# Filling a Greasy Cleft and Working Its Polar Rim

## The chemical problem

This site asks a binder to do two jobs at once. Part of it is a greasy cleft lined with aromatic and aliphatic side chains, which favors well-fitted hydrophobic groups. Around that lies a rim of exposed backbone, small residues and a few charges, where polarity matters more. The target is a nuclear transport factor 2 family protein from Actinomycetota, and the binder is a 63-residue minibinder.

Target sequence: MSDELAIRNVVARLAMLSDGGDLEEYVDLFTDDARWDMPGGELQGRDNLLAGAIERRAAGTVGPGSNTRHVIATQTVEVDGDEAVSDAYWQFWVNTATEPSIALFGTYRDRLVRTGGGWKLAHRTIAFG

Starting binder: DEEEERDERTQEAIERFLRQVVERKKAESDDPSEEIYFFSKRINGYINYYLNIGGKPFRAVLF

Here is the predicted structure of the unmutated complex.
Amino acid sequence: MSDELAIRNVVARLAMLSDGGDLEEYVDLFTDDARWDMPGGELQGRDNLLAGAIERRAAGTVGPGSNTRHVIATQTVEVDGDEAVSDAYWQFWVNTATEPSIALFGTYRDRLVRTGGGWKLAHRTIAFG
Amino acid sequence: DEEEERDERTQEAIERFLRQVVERKKAESDDPSEEIYFFSKRINGYINYYLNIGGKPFRAVLF
């Protein structure tokens, strides 16, 4: 599997695991000190990223029973040795069991690093629009 | 002005979704006294949304 394909898989798996998967597998796709930069704040570290995912599941805004989905759309990947950048459009879909519609659009700029356990997300910058 | 209009449209989309979540949570609740609502706080110039379920706030991060 090429590095580009492996990185595209990591980005896709992050969305799928957040939406409906095992959150221990989800958090395992981050580096220990991974960072999210997003409108309204930032999160640093696996523990905080896991806590956020658990919180969204408990609130019912993301995950099984929420009738929502993150869809990764147009994407480019640039690999430079043991580091890579993925730029992607994401769509947040709602009412997926009935009349699905897109509630939000945004972008991820992801920096990934190669580890002994594969490519992992080190930094995600999130923007709307 | 474009940034303000985009921010308003994003806020409207999030609030519309959170109203639906609140209605679903109320319909699922076995306790009619359980308070379920969303609210927002402006922090560092950005609006952050929260969902309160039975007195416990959950941060509504949708991305």
């Amino acid at each position: 599997m090429s590095d580009e394909l492996a990185i595209r898989n990591v980005v896709a798996r992050l969305a799928m695991l957040s939406d409906g998967g095992d959150l221990e597998e989800y958090v395992d796709l981050f580096t220990d000190d991974a960072r999210w930069d997003m409108p309204g704040g930032e999160l640093q570290g696996r523990d905080n990223l896991l806590a956020g995912a658990i919180e969204r599941r408990a609130a019912g805004t993301v995950g099984p029973g929420s009738n929502t989905r993150h869809v990764i759309a147009t994407q480019t990947v640039e690999v430079d040795g043991d580091e890579a950048v993925s730029d992607a459009y994401w769509q947040f879909w709602v009412n997926t069991a009935t009349e699905p519609s897109i509630a939000l659009f945004g972008t991820y700029r992801d920096r990934l690093v190669r580890t002994g356990g594969g490519w992992k997300l080190a930094h995600r910058t999130i923007a709307f629009g | 002005d474009e940034e303000e209009e985009r921010d308003e449209r994003t806020q409207e989309a999030i609030e519309r979704f959170l109203r639906q979540v609140v209605e679903r949570k109320k319909a699922e609740s076995d306790d009619p006294s359980e308070e379920i609502y969303f609210f927002s706080k402006r922090i560092n110039g950005y609006i952050n949304y929260y969902l309160n379920i039975g007195g416990k706030p959950f941060r509504a991060v949708l991305f």

In the target, Trp36, Met38, Trp90, Phe92, Leu104, Ile126 and Phe128 form the greasy part. Glu55, Arg56, Ala59 and the glycines at 40, 60 and 65 belong to the rim. Nobody has measured binding here: every structure and every outcome below is computed.

We take the candidates in order, each compared with the template, meaning the best design so far. Pause after each set of substitutions and make your own guess.

## Leu18Met, Leu51Asp and Phe63His

In the template, binder Leu18 only grazes target Thr61, and Leu51 rests against Ala59. Phe63, at the binder's C-terminus, touches Met38, Trp90, Ile126 and Phe128, while its backbone hydrogen-bonds to Tyr108.

The predicted effect on target engagement is a large reduction relative to the template, which stays unchanged. The model finds no dependable placement, so there are no new contacts to compare. A plausible factor is polarity: aspartate and histidine both replace greasy side chains that face greasy neighbors.

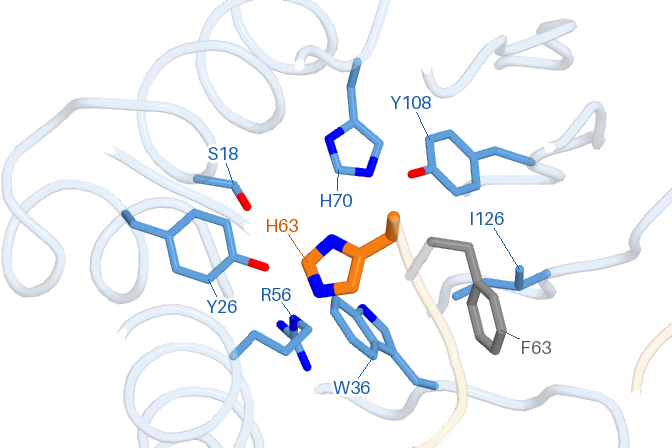
Close-up of Phe63His, with the old side chain in gray, the new one in orange and target residues, including Trp36, His70, Tyr108 and Ile126, in blue. Only one of the repeated predictions is pictured each time, with dashes for its possible hydrogen bonds; the text goes by what most predictions agree on, which may be fewer bonds.

## Ile14Arg and Phe17Leu

Both positions sit on the binder's first helix. Ile14 touches target Leu104; Phe17 reaches Thr61, Thr68, Phe92 and Val94.

This variant is predicted to bind the target far less tightly than the template, so neither substitution is kept. Again the model offers no trustworthy pose. Arginine brings a charge to a spot beside leucine, which may be costly, but the two changes cannot be separated.

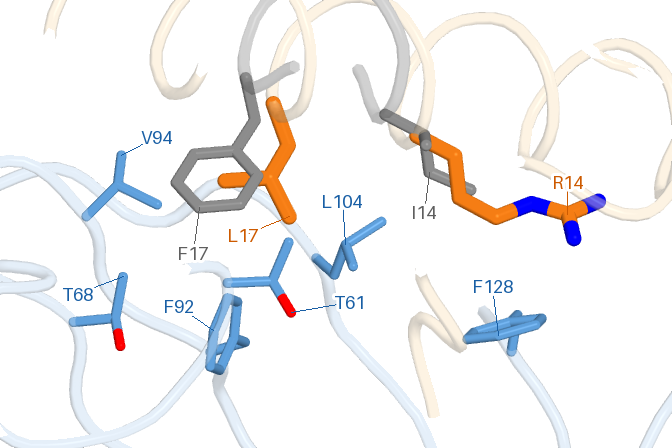
Close-up of Phe17Leu and Ile14Arg, with target residues including Thr61, Phe92, Leu104 and Phe128.

## Val21His and Phe63Val

Val21, on the first helix, touches target Thr61. Phe63 still has the greasy contacts and the backbone hydrogen bond described above.

Predicted binding strength seems lower than for the template, which remains in place. His21 actually gains something: its side chain hydrogen-bonds to the backbone of Ala59 and it touches Gly60 and Thr61. Val63 keeps its backbone bond to Tyr108 and adds one to His70, but its side chain now meets only Trp36 and Ile126. The likely weakness is valine's small size, which leaves less surface against the cleft.

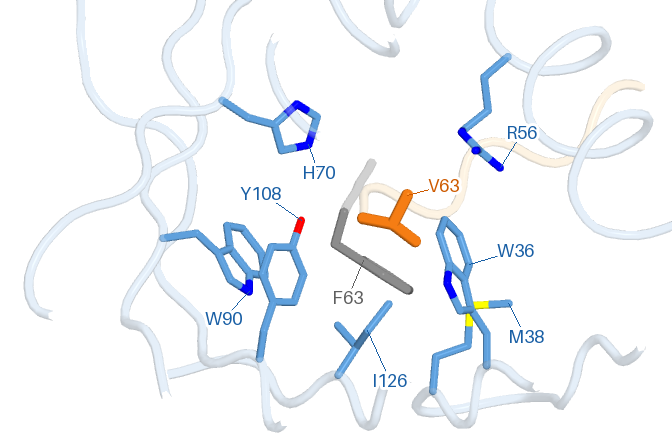
Close-up of Phe63Val, with target residues including Trp36, Met38, Trp90, Tyr108 and Ile126.

## Thr10Glu and Arg24His

Thr10 touches target Phe128 from the first helix. Further along, the Arg24 side chain hydrogen-bonds to the backbone of Gly60.

The predicted effect on target engagement is a large drop relative to the template, and both substitutions are dropped. With no reliable pose, the contacts cannot say why. One suspicion is that glutamate's charge sits poorly beside phenylalanine.

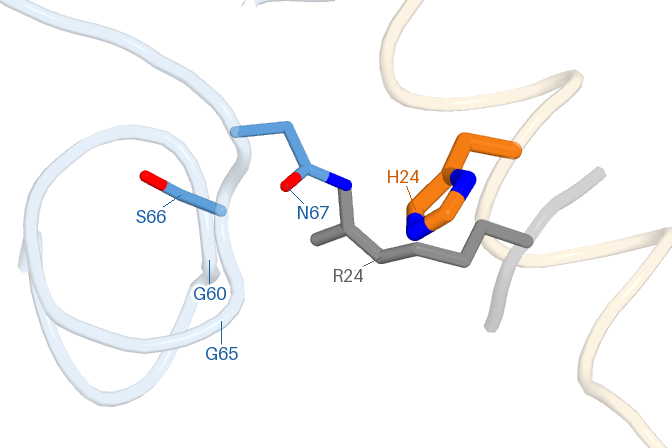
Close-up of Arg24His, with target residues Gly60, Gly65, Ser66 and Asn67.

## Arg59Asn, Val61Ala and Phe63Trp

Arg59, on the binder's third strand, makes a backbone hydrogen bond to target Glu55. Val61, in the final loop, touches target Arg56, and Phe63 fills its usual place in the cleft.

The variant is predicted to bind far less tightly than the template, which carries on unaltered. No dependable pose emerges. Tryptophan is aromatic like phenylalanine but larger, so it may not fit the same space; the companion changes leave that open.

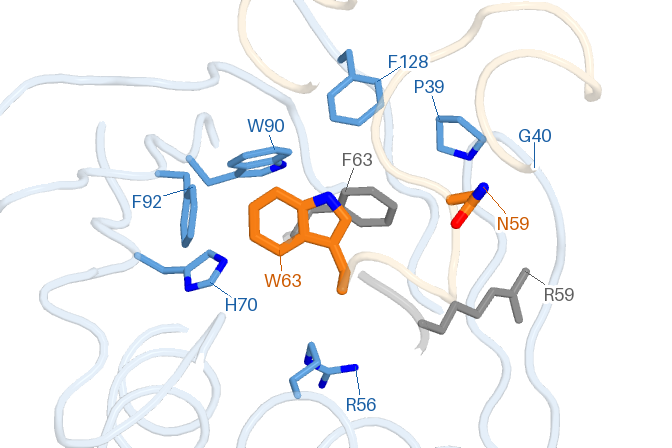
Close-up of Phe63Trp and Arg59Asn, the variant laid onto the earlier design's pose, with target residues including Pro39, His70, Trp90 and Phe128.

## Lys25His, Leu51Val and Phe58Tyr

All three old residues gather around target Ala59. Lys25 and Leu51 both touch it, and Phe58 touches it along with Glu55 and Ala58.

Predicted binding strength seems higher than for the template, so all three substitutions carry forward. His25 now hydrogen-bonds through its side chain to the backbone of Ala59. Val51 keeps its contact there, and Tyr58 holds Ala58 and Ala59. Elsewhere, Leu62 gives up its touch on Phe92 and its backbone bond to His70. The new polar contact from histidine may help, though the three changes share the credit.

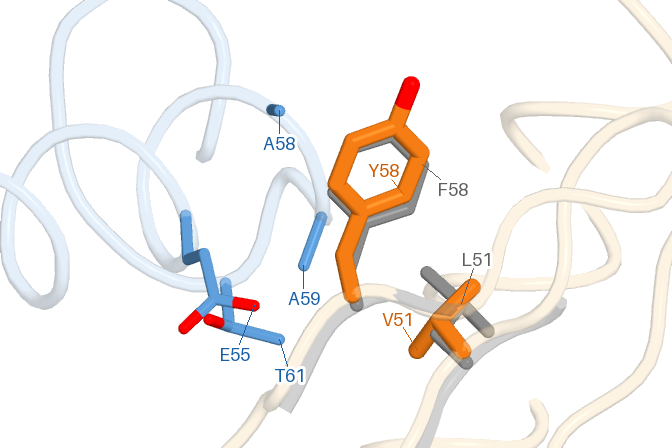
Close-up of Phe58Tyr and Leu51Val, with target residues Glu55, Ala58, Ala59 and Thr61.

## Ile14Pro, Val51Ile and Phe63Leu

In the new template, Ile14 touches target Leu104 and Val51 touches Ala59. Phe63 now meets His70, Trp90, Phe92, Leu104 and Phe128.

The predicted effect on target engagement is strongly negative relative to the template, and none of these changes is kept. Pro14 and Ile51 retain their contacts, but Leu63 is left with His70 alone. The likeliest reading is that leucine, smaller and not aromatic, cannot cover what phenylalanine covers.

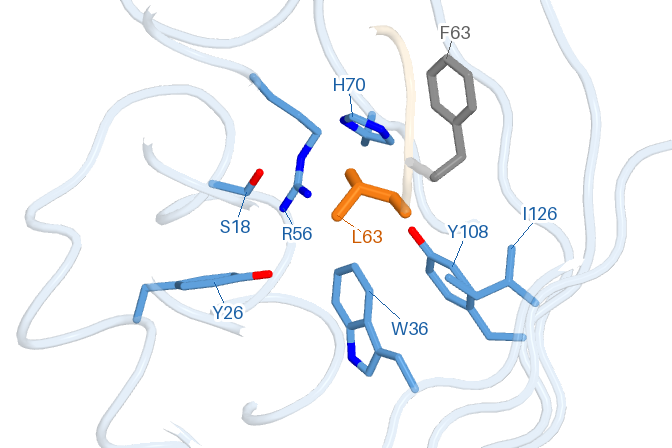
Close-up of Phe63Leu, with target residues including Trp36, His70, Tyr108 and Ile126.

## Ala13Arg, Tyr46Glu and Val61Asp

Ala13, on the first helix, only brushes target Ala103 and Leu104. Tyr46, on the second strand, touches Pro39 and Gly40, and Val61 has no lasting contact in this template.

This variant is predicted to bind more tightly than the template, and all three substitutions join it. The Arg13 side chain hydrogen-bonds to the backbone of Ala103, Glu46 keeps both of tyrosine's contacts, and Asp61 meets target Arg56. Leu62 also regains its backbone bond to His70. Placing a negative aspartate beside a positive arginine is a reasonable partial explanation, but no single change can claim the gain.

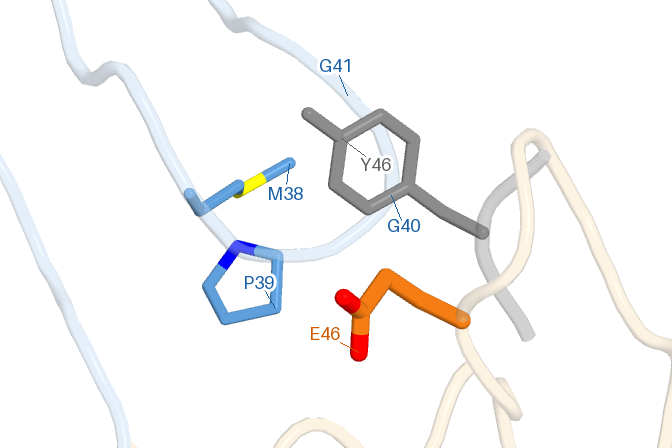
Close-up of Tyr46Glu, with target residues Met38, Pro39, Gly40 and Gly41.

## Gln20His, Val21Ala and Arg59His

Gln20 hydrogen-bonds to target Asn95, while Val21 touches Gly60 and Thr61. Arg59 touches Glu55 as well as making its backbone bond there.

Predicted binding strength seems far lower than for the template, which is retained. The pose is not dependable. Histidine usually carries less positive charge than arginine, so it may suit the neighborhood of Glu55 less well; the same could hold for the earlier asparagine.

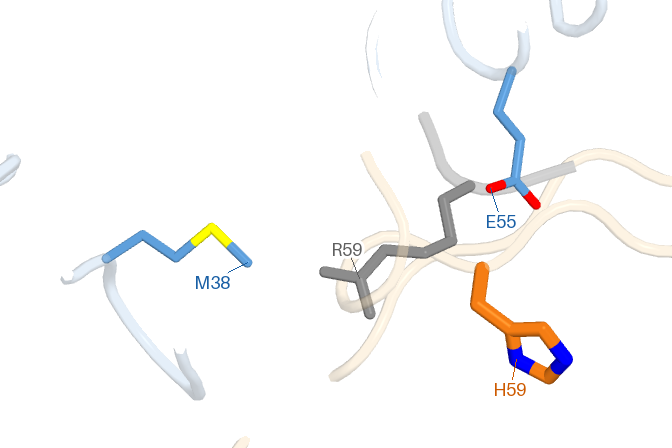
Close-up of Arg59His, the variant laid onto the earlier design's pose, with target residues Met38 and Glu55.

## Phe17Leu, Asn48Ala and Asp61Gln

Phe17 touches target Thr61, Thr68, Phe92 and Val94. Asn48, on the second strand, grazes Pro39 and Gly40, and Asp61 lies against Arg56.

The predicted effect on target engagement is a reduction relative to the template, so the substitutions are set aside. Leu17 keeps Phe92 and Val94 but loses both threonines, and Ala48 has no steady partner. Gln61 touches Met38 and Arg56, but without aspartate's charge. Leucine's smaller side chain plausibly accounts for some of the loss.

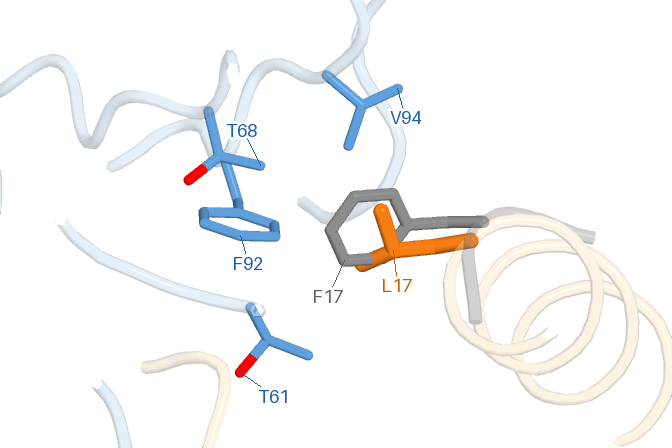
Close-up of Phe17Leu, with target residues Thr61, Thr68, Phe92 and Val94.

## Asn48His and Ala60Trp

Asn48 again grazes Pro39 and Gly40. Ala60, in the final loop, makes only slight contact with target Ala59 and Thr61.

The variant is predicted to bind much less tightly than the template, which does not change. Yet the new residues look busy: His48 hydrogen-bonds to the backbone of Gly40, and Trp60 touches Thr61 and Leu104. Meanwhile Val21, Glu46 and Val51 each lose a contact. Tryptophan's bulk may disturb its surroundings, although the contacts do not prove it.

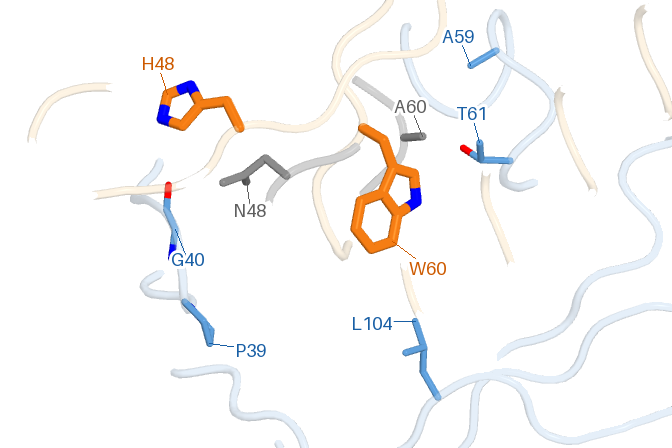
Close-up of Ala60Trp and Asn48His, with target residues Pro39, Gly40, Ala59, Thr61 and Leu104.

## Pro57Tyr, Ala60Gln and Phe63Tyr

Pro57, on the third strand, grazes target Glu55, and Ala60 grazes Ala59 and Thr61. Phe63 now touches Trp36, Met38, Trp90, Ile126 and Phe128, with its backbone bonded to Tyr108.

Predicted binding strength seems lower than for the template, and nothing is carried forward. Tyr57 finds no steady partner, while Gln60 hydrogen-bonds to Thr61. Tyr63 keeps most of the greasy contacts but loses Trp36 and the backbone bond to Tyr108. Tyrosine's extra polar group may be unwelcome in the cleft.

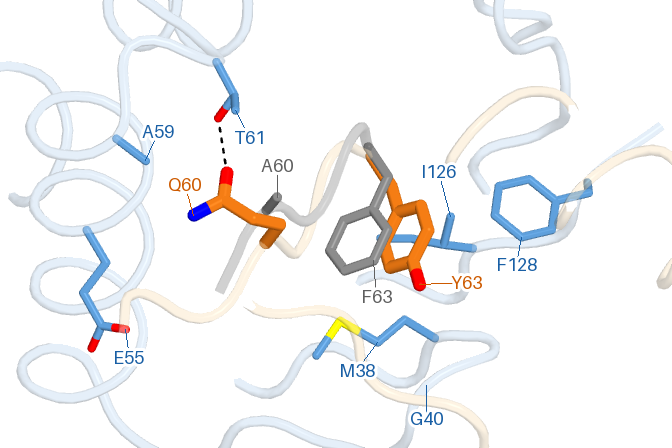
Close-up of Phe63Tyr and Ala60Gln, with target residues including Met38, Glu55, Thr61, Ile126 and Phe128.

## Lys56Arg and Leu62Ile

Lys56, on the third strand, has no lasting contact. Leu62, in the final loop, touches target Thr61 and Phe92 and makes a backbone hydrogen bond to His70.

The predicted effect on target engagement is an improvement relative to the template, and both substitutions are adopted. Binder Arg56 forms a salt bridge with target Glu55. Ile62 keeps the backbone bond and touches Trp90, Phe92 and Leu104. Opposite charges and added greasy contact both fit the result, but their shares are unknown.

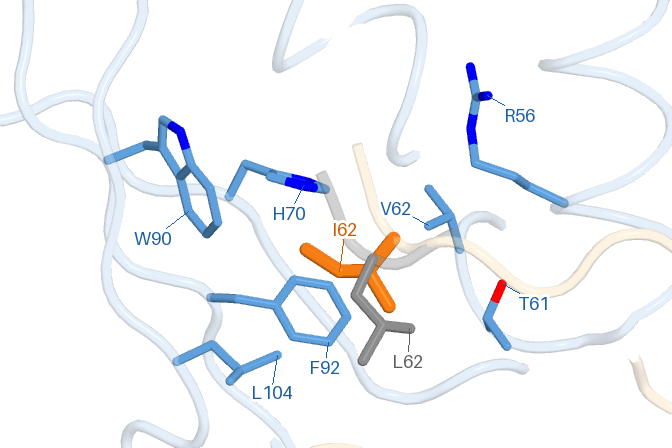
Close-up of Leu62Ile, with target residues including Arg56, His70, Trp90, Phe92 and Leu104.

## Arg6Phe, Ile43Val and Asn48Val

Neither Arg6, near the start of the first helix, nor Ile43, on the first strand, has a steady target contact. The Asn48 side chain now hydrogen-bonds to the backbone of Gly40.

This variant is predicted to bind less tightly than the template, which stands. Phe6 still finds nothing, Val43 touches Gly40, and Val48 merely grazes Pro39 and Gly40. Valine's side chain cannot replace asparagine's hydrogen bond, a possible contributor but not an isolated cause.

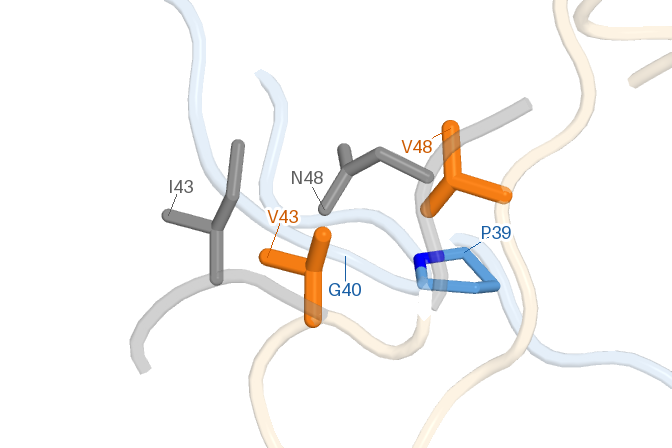
Close-up of Asn48Val and Ile43Val, with target residues Pro39 and Gly40.

## His25Leu, Ser29Ala and Pro57Ala

The His25 side chain hydrogen-bonds to the backbone of target Ala59. Ser29, in a loop, has no steady contact, and Pro57 grazes Glu55.

Predicted binding strength seems far lower than for the template, so all three are discarded. Leu25 only skims Ala59, and Ala29 and Ala57 have no steady partners. Arg24 and Arg59 each lose a hydrogen bond too. Leucine's nonpolar side chain cannot make histidine's bond, which probably contributes.

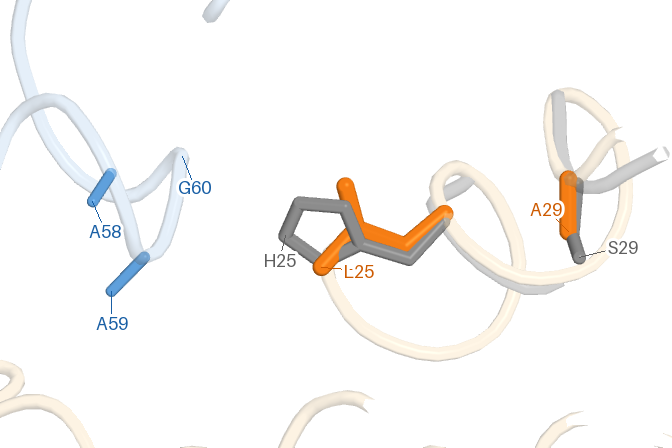
Close-up of His25Leu and Ser29Ala, with target residues Ala58, Ala59 and Gly60.

## Ile14Leu, Arg24Lys and Ile62Ala

Ile14 touches target Leu104 and Phe128. The Arg24 side chain hydrogen-bonds to the backbones of Gly60 and Gly65, and Ile62 touches Trp90, Phe92 and Leu104 besides its backbone bond to His70.

The predicted effect on target engagement is a large reduction relative to the template, which is kept. Leu14 only skims Ala103, Lys24 keeps Gly65 but not Gly60, and Ala62 merely grazes target Arg56. Alanine is probably too small to replace isoleucine's greasy contact.

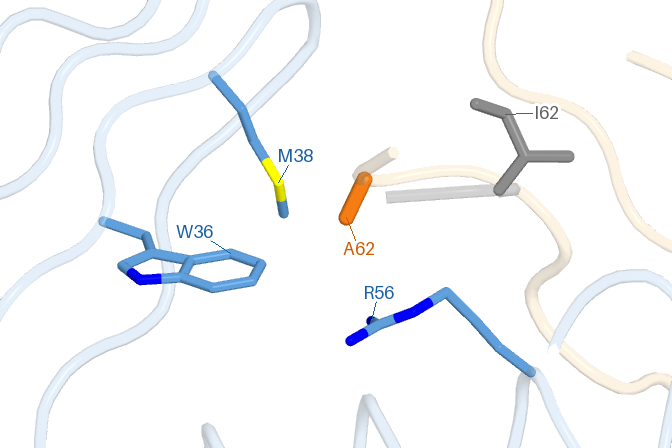
Close-up of Ile62Ala, the old binder laid onto the new pose, with target residues Trp36, Met38 and Arg56.

## Arg13Trp, Ile47Arg and Asp61Trp

Arg13 touches target Leu104, and Ile47, on the second strand, grazes Gly40. Asp61 forms a salt bridge with target Arg56 and a backbone hydrogen bond to Thr61.

The variant is predicted to bind far less tightly than the template, and none of it is retained. Trp13 touches Ala103 and Leu104, and Trp61 touches Met38, Leu43 and Arg56 while keeping its backbone bond. But the salt bridge is gone, since tryptophan has no negative charge, and that is a likely part of the cost.

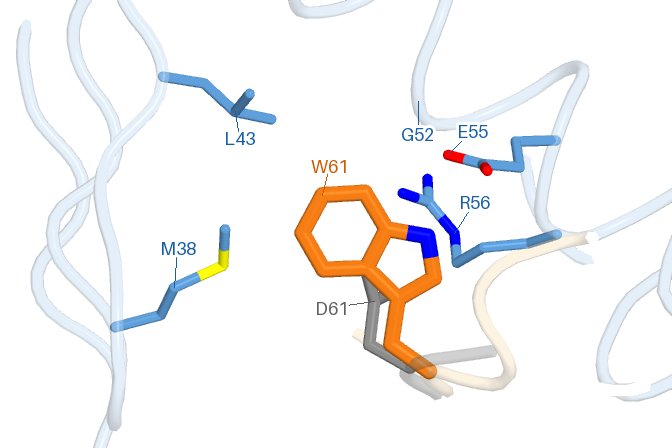
Close-up of Asp61Trp, with target residues Met38, Leu43, Gly52, Glu55 and Arg56.

## Arg6Phe and Ile43Val

This pair returns without the change at Asn48. As before, Arg6 and Ile43 have no steady target contact in the template.

Predicted binding strength seems far lower than for the template, which is unchanged. Phe6 now touches Gly129 and Val43 grazes Gly40, while Asp61 loses its salt bridge and Glu46 its hydrogen bond to Gly40. A loss therefore appears even with Asn48 intact. The local contacts do not explain why it is so large.

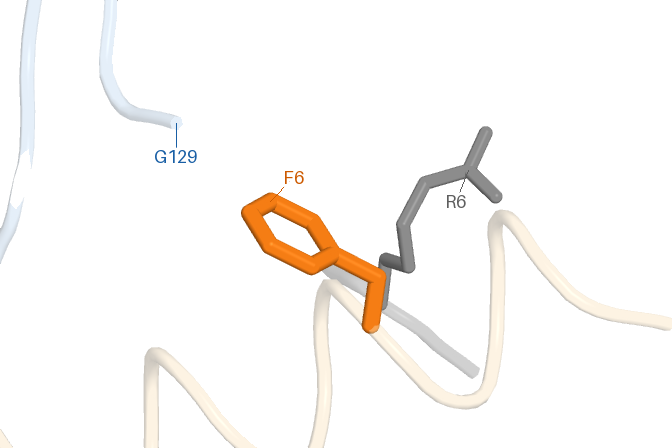
Close-up of Arg6Phe, with target residue Gly129.

## The design we end with

The best design is the template that gained Lys56Arg and Leu62Ile. It also carries Lys25His, Leu51Val, Phe58Tyr, Ala13Arg, Tyr46Glu and Val61Asp, and is predicted to bind far better than the starting binder.

Final binder: DEEEERDERTQERIERFLRQVVERHKAESDDPSEEIYFFSKRINGEINYYVNIGGRPYRADIF

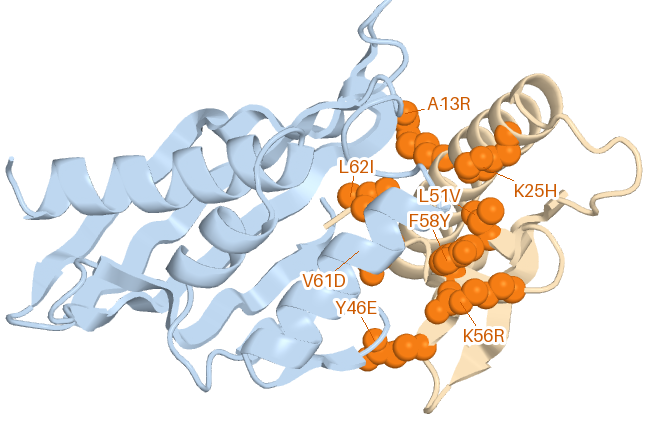
The whole final complex, with the target in pale blue, the binder in pale orange and the side chains that differ from the start as orange spheres.

## What this target wants from a binder

The predictions favor a phenylalanine at binder position 63, in the cleft among Trp36, Met38, Trp90, Ile126 and Phe128. Histidine, valine, tryptophan, leucine and tyrosine all do worse there, though always alongside other changes. Phe17 deserves similar respect, since both candidates with leucine lose ground. At position 62 a branched, greasy isoleucine looks suitable and alanine does not. Isoleucine also looks best at 14, where arginine, proline and leucine each appear in losing combinations.

On the rim, the predictions favor side chains matched to their partners. Aspartate at 61 suits target Arg56, and arginine at binder position 56 suits target Glu55. Arginine at 24 and histidine at 25 reach exposed backbone, as does asparagine at 48. Arg59 is also best left alone. Glutamate at 46 and arginine at 13 arrive in a winning set, so their separate worth is unproven.

What to avoid follows from this: polar or undersized groups in the cleft, large additions at position 60, and the loss of charge opposite target Arg56. Be wary, too, of counting contacts, because several candidates gain new ones and still fare worse. Substitutions came mostly in groups, so treat each lesson as a good first guess to test one change at a time.